Engineer: The target is mouse mucosal pentraxin: QTDMKGKAFIFPQESSTAYVSLIPKVRKSLQNFTLCMKAFTDLTRPYSIFSYNTRTKDNEILLFVENIGEYMFYVGNLVAIFKAPTNLPDPVRICVNWESVSGIAEFWLNGKPLGRKGLNKGYTVGGDAMIIIGQEQDSFGGNFDAKQSFVGEIWDVSLWDHVVPLEKVSDSCNNGNLINWQALNYEDNGYVVIKPKLWP

The starting nanobody, numbered sequentially along its chain, is: EVQLVESGGGLVQAGGSLRLSCAASGFTFSDKSMGWYRQAPGKQRVVVASIFADGSTNYPDSVKGRFTISRDNAKNTVYLQMNSLKPEDTAVYYCAKNLGPSERGYHWGQGTQVTVSS

Analyst: All structures and binding outcomes here are computational predictions, and none has been measured.

Engineer: How does the first candidate, Asn58→Ser/Pro101→Ser, compare with the starting design?

Analyst: Predicted binding is about the same, so the start remains the baseline. In CDR2, Ser58 keeps asparagine's hydrogen bonds to the target's Asn120 and Gly76 backbone and still touches Leu78, but no longer reaches Tyr123. In CDR3, Pro101 rests against target Leu62, Phe64 and Tyr74, whereas Ser101 hydrogen-bonds to target Glu66 in a shifted pose. New polar contacts may offset the lost packing, though neither mutation is seen alone.

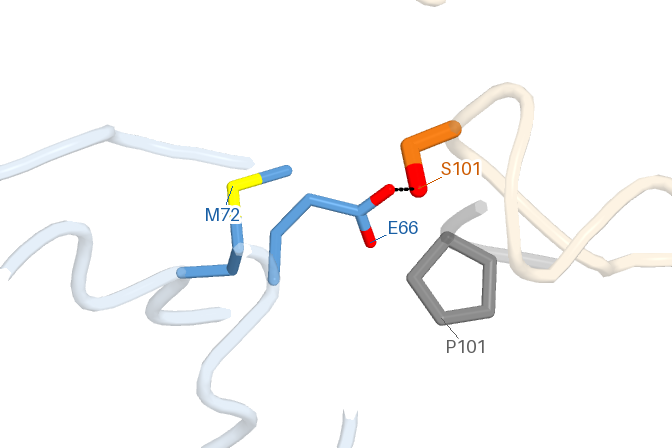
Pro101→Ser, with the old side chain in gray, the new one in orange, and target Glu66 and Met72 in blue. The close-ups each come from a single predicted structure, whose polar contacts are dashed; the text counts only contacts that most of the models share.

Engineer: What about Glu103→Lys/Tyr106→Asp in CDR3?

Analyst: This candidate comes out ahead in the prediction, and both mutations enter the baseline. Binder Glu103 sits near the similarly negative target Glu66, while Lys103 forms a salt bridge with target Asp138. Binder Tyr106 hydrogen-bonds to target Glu136, Asp138 and Gln148, but Asp106 finds no lasting partner. Relief of charge repulsion plausibly outweighs that loss, although the credit belongs to the pair.

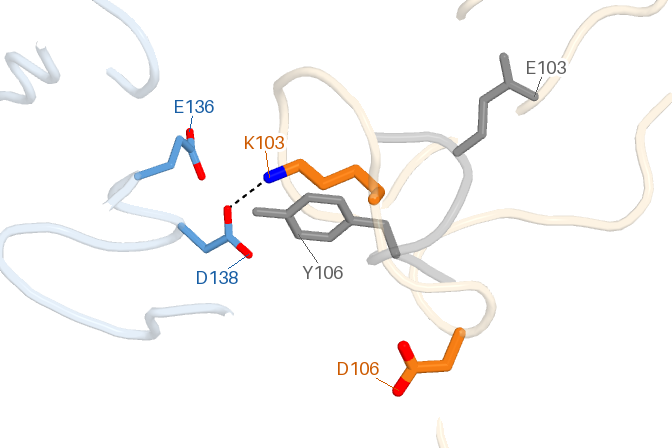
Glu103→Lys/Tyr106→Asp, shown with target Glu136 and Asp138.

Engineer: What does Ser33→Asn do in CDR1?

Analyst: Predicted binding is weaker, so Ser33 stays. Its small hydroxyl group hydrogen-bonds to target Asp58. Asparagine instead bonds to the side chain and backbone of target Glu66, with the nanobody in a different pose. The larger amide may not fit where serine does.

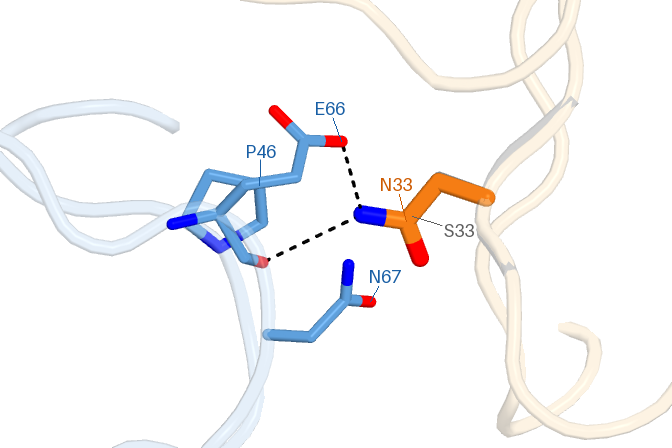
Ser33→Asn, shown with target Pro46, Glu66 and Asn67.

Engineer: And Lys103→Tyr?

Analyst: It falls behind the baseline in the prediction. The salt bridge to target Asp138 disappears, and tyrosine makes no consistent contact in its place. Hydrogen bonds to target Asn120, Gln148 and Glu66 are also lost elsewhere. The binder's framework gains some packing through Gln44 and Pro60, apparently too little to compensate.

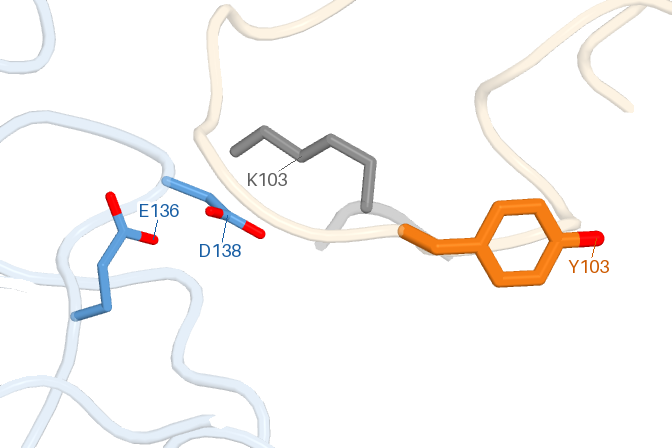
Lys103→Tyr, with target Glu136 and Asp138.

Engineer: How does Lys103→Arg fare?

Analyst: Predicted affinity is essentially unchanged, and lysine is kept. Arginine's broad, positive end group bridges to target Glu136 as well as Asp138, and hydrogen-bonds to Gln148. Meanwhile, binder Asn58 loses contact with target Asn120 and Tyr123. A richer network at one residue need not improve the interface as a whole.

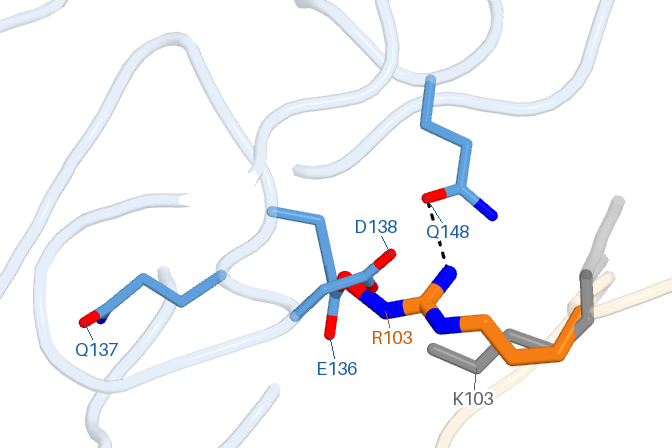
Lys103→Arg, with target Glu136, Gln137, Asp138 and Gln148.

Engineer: What happens with Gly100→Thr in the same loop?

Analyst: It comes out level in the prediction and is not carried forward. Glycine only grazes target Asn59, Tyr74 and Asn77, while threonine hydrogen-bonds to target Gln148. However, the backbone of binder Pro101 loses its own bond to Gln148, and binder Ser102 loses its bond to target Glu66. This looks like an exchange of contacts with no net benefit.

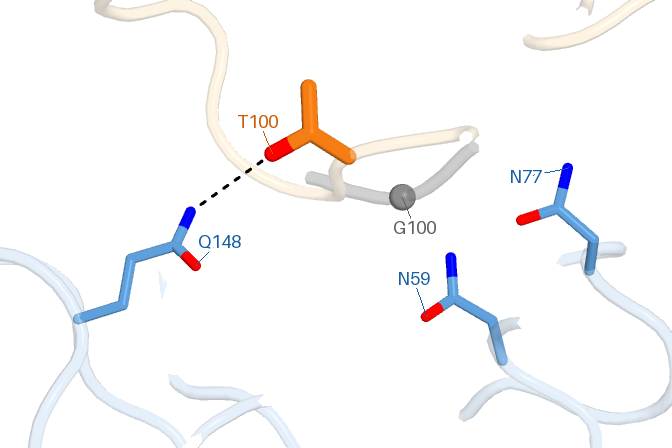
Gly100→Thr, with target Asn59, Asn77 and Gln148.

Engineer: And Tyr59→Trp in CDR2?

Analyst: Predicted binding hardly moves, so the baseline stands. Either ring merely brushes target Leu78, which suggests the larger one has little extra surface to bury. Elsewhere, binder Lys103 switches its salt bridge to target Glu66, and binder Arg104 takes over at target Asp138.

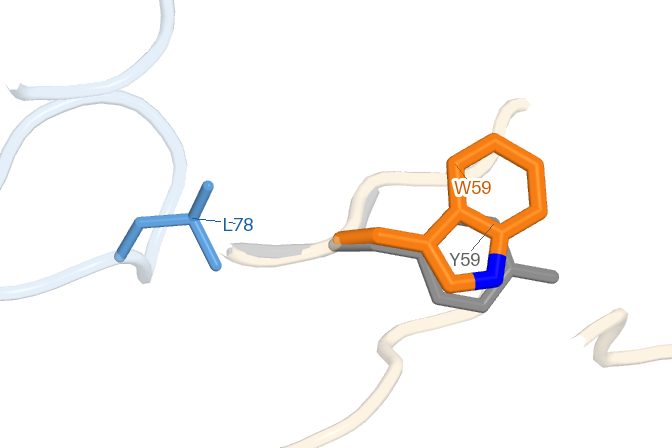
Tyr59→Trp, with target Leu78.

Engineer: What does Leu99→Ile do in CDR3?

Analyst: The prediction is a tie, and Leu99 stays. Both residues lie against target Asn77 and hydrogen-bond through their backbone to target Asn59. Some surrounding contacts rearrange, but the position seems to accept either branching pattern in a hydrophobic side chain of this size.

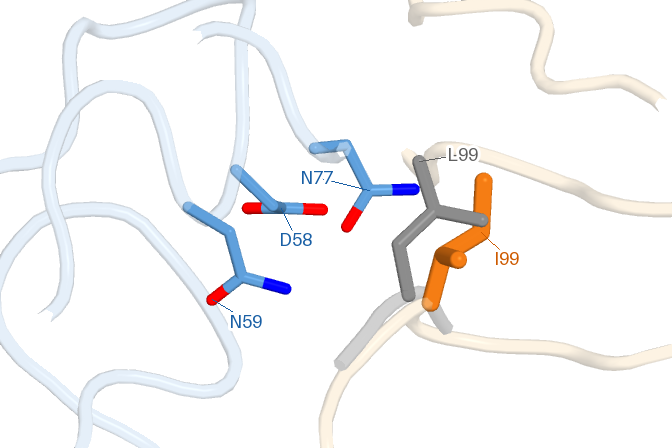
Leu99→Ile, with target Asp58, Asn59 and Asn77.

Engineer: How about Asn98→Lys/Gly100→His, also in CDR3?

Analyst: Predicted affinity is similar, and neither mutation is kept. Binder Asn98 scarcely reaches the target, whereas Lys98 forms salt bridges with target Glu136 and Asp138 and bonds to the Gln137 backbone. Binder His100, like glycine, makes only glancing contact. Binder Lys103 loses its bridge to Asp138, so the new lysine may simply be taking over an acidic patch that is already engaged.

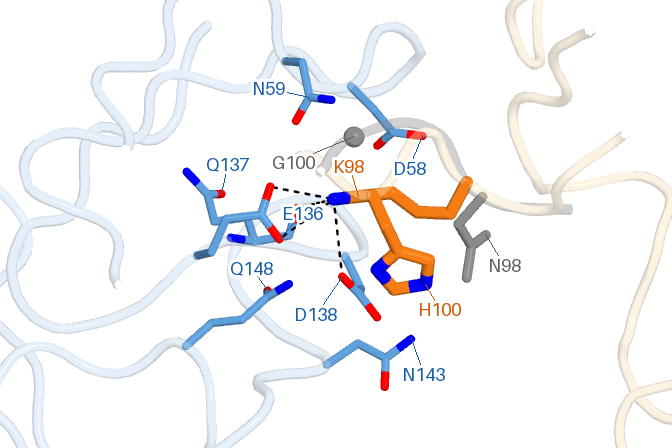
Asn98→Lys/Gly100→His, with target residues including Glu136, Gln137, Asp138 and Gln148.

Engineer: What is the result for Phe52→Glu in CDR2?

Analyst: Predicted binding is far weaker, and Phe52 stays. Its ring lies against target Lys57 and Asn77. With glutamate, the nanobody cannot be placed reliably, so there are no new contacts to interpret. A nearby lysine might seem to invite an acid, but the likely need here is a broad nonpolar face, which glutamate lacks.

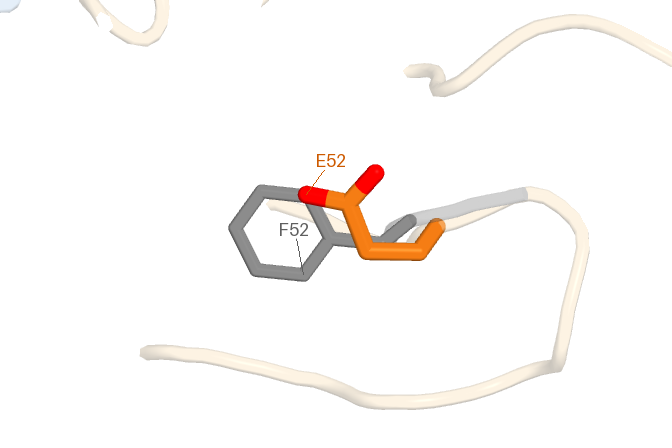
Phe52→Glu, with no target residue close enough to be drawn.

Engineer: And Leu99→Gln?

Analyst: This candidate has lower predicted affinity and is set aside. Glutamine loses leucine's packing against target Asn77 and its backbone bond to target Asn59, which it now only skims. Binder Pro101 also leaves target Leu62, Phe64 and Tyr74. Since isoleucine is tolerated, a hydrophobic residue at 99 probably helps seat the loop.

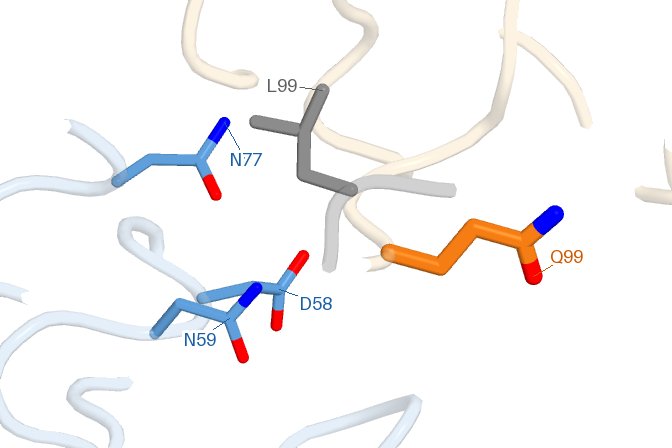
Leu99→Gln, with target Asp58, Asn59 and Asn77.

Engineer: Where does Pro101→Trp land?

Analyst: About even in the prediction, so proline remains. The pose shifts, and tryptophan trades proline's patch of target Leu62, Phe64 and Tyr74 for Met72, Val79 and Ile81. Binder Lys32 gains a salt bridge with target Asp138, while binder Leu99 comes away from target Asn77. One hydrophobic patch appears to substitute for another.

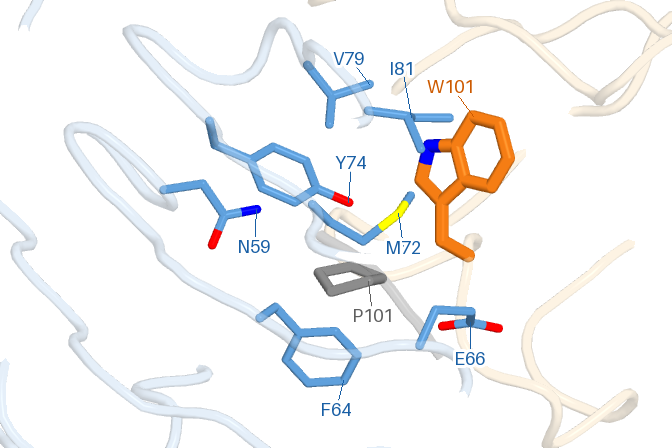
Pro101→Trp, with target residues including Phe64, Met72, Tyr74, Val79 and Ile81.

Engineer: What about the combination Ser33→Asn/Lys103→Tyr?

Analyst: The pair comes out behind in the prediction, as each mutation does alone, and the baseline holds. In a different pose, binder Asn33 again bonds to target Glu66, and binder Tyr103 now hydrogen-bonds to target Asp145 and leans on Gln148. These contacts apparently cannot replace the original arrangement around target Asp58 and Asp138.

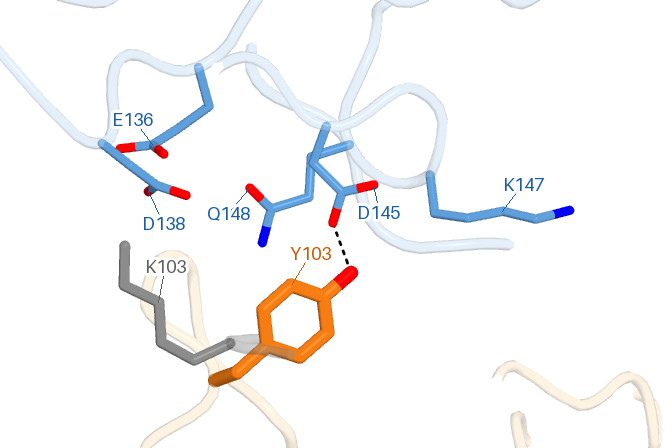
Lys103→Tyr within the double mutant, with target Glu136, Asp138, Asp145, Lys147 and Gln148.

Engineer: How does Asn58→Thr do in CDR2?

Analyst: Predicted binding is stronger, and Thr58 joins the baseline. Threonine keeps the hydrogen bond to the target's Gly76 backbone and the packing against Leu78 and Tyr123, while giving up the bond to Asn120. Binder Tyr37 gains a hydrogen bond to target Asn77. Threonine's hydroxyl and methyl groups may suit this partly polar, partly hydrophobic spot. Serine lacks that methyl and misses Tyr123, though it appears only alongside another mutation.

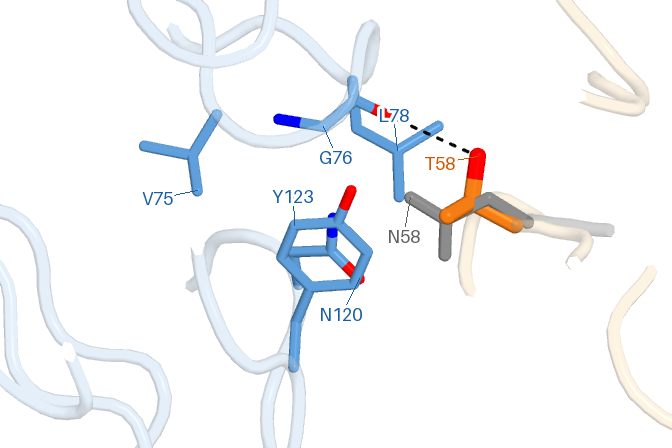
Asn58→Thr, with target Val75, Gly76, Leu78, Asn120 and Tyr123.

Engineer: And Ala53→Leu, in the same loop?

Analyst: Predicted affinity is higher, making this the new baseline. Both residues touch target Thr56 and share a backbone-to-backbone hydrogen bond with it. Binder Lys103 gains packing against target Gln148, while binder Ser33 loses a bond to the Thr56 backbone and binder Tyr37 loses its bond to target Asn77. Leucine may cover more surface, but the contacts do not clearly explain the gain.

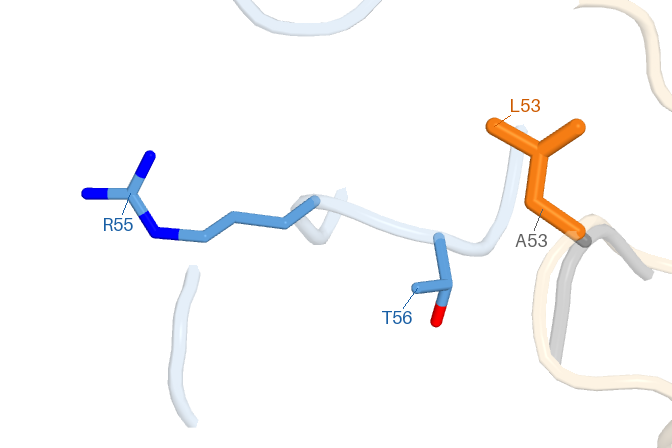
Ala53→Leu, with target Arg55 and Thr56.

Engineer: What does Lys103→Leu give?

Analyst: There is no real change in predicted binding, so lysine stays. Leucine gives up the salt bridge to target Asp138, but settles against target Met72 and bonds through its backbone to target Glu66. A positive charge at 103 therefore seems dispensable, at least in this baseline, where hydrophobic packing may stand in for it.

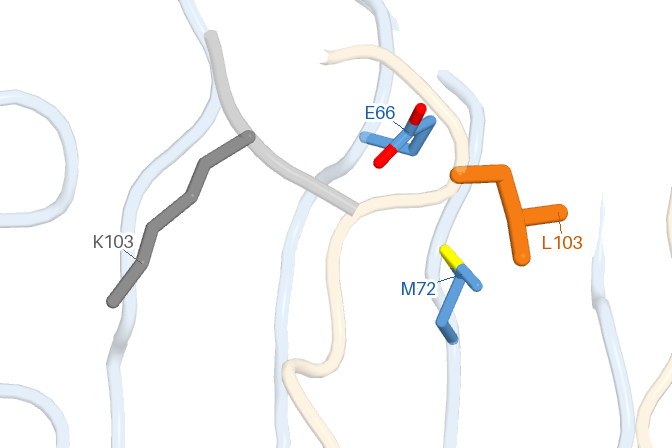
Lys103→Leu, with target Glu66 and Met72.

Engineer: Which design is best overall?

Analyst: The one carrying Ala53→Leu/Asn58→Thr/Glu103→Lys/Tyr106→Asp. It comes out far ahead of the start in the prediction, with a confidently modelled interface. Its sequence is: EVQLVESGGGLVQAGGSLRLSCAASGFTFSDKSMGWYRQAPGKQRVVVASIFLDGSTTYPDSVKGRFTISRDNAKNTVYLQMNSLKPEDTAVYYCAKNLGPSKRGDHWGQGTQVTVSS

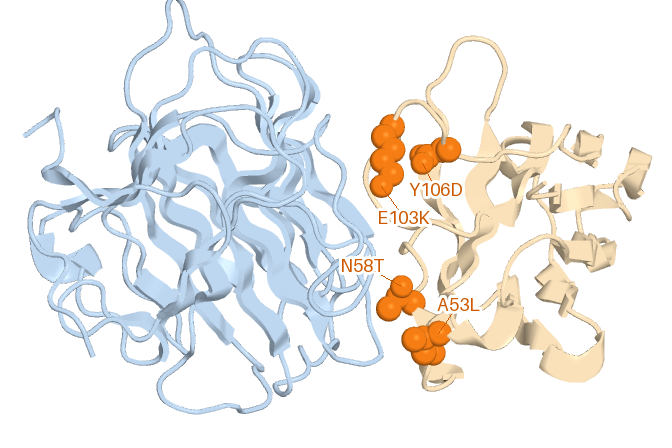
The whole final complex, with the target in pale blue, the binder in pale orange, and side chains that differ from the start as orange spheres.

Engineer: So what does this target want from a binder?

Analyst: The predictions favor a CDR2 that fits closely against the target's loops. That means an aromatic Phe52 against target Lys57, Gly76 and Asn77, leucine over alanine at 53 beside target Thr56, and threonine at 58 to combine a bond to target Gly76 with packing against Leu78 and Tyr123. Small polar binder residues complete this side, with Ser33 bonding to target Asp58, Ser50 to target Asn77 and Asp54 to target Thr56.

In CDR3, they favor leucine or isoleucine at 99. Binder Pro101 covers the hydrophobic patch of target Leu62, Phe64 and Tyr74, although other residues can match it in shifted poses. At 103, lysine or arginine suits the acidic patch around target Asp138, and leucine does comparably through different contacts.

The binder choices to avoid, according to the predictions, are glutamate at 52 above all, then asparagine at 33, glutamine at 99 and tyrosine at 103. Glutamate at 103 is probably unfavorable too, though its removal is seen only together with Tyr106→Asp. Extra salt bridges and hydrogen bonds in CDR3 bring little predicted benefit when existing contacts are lost in exchange.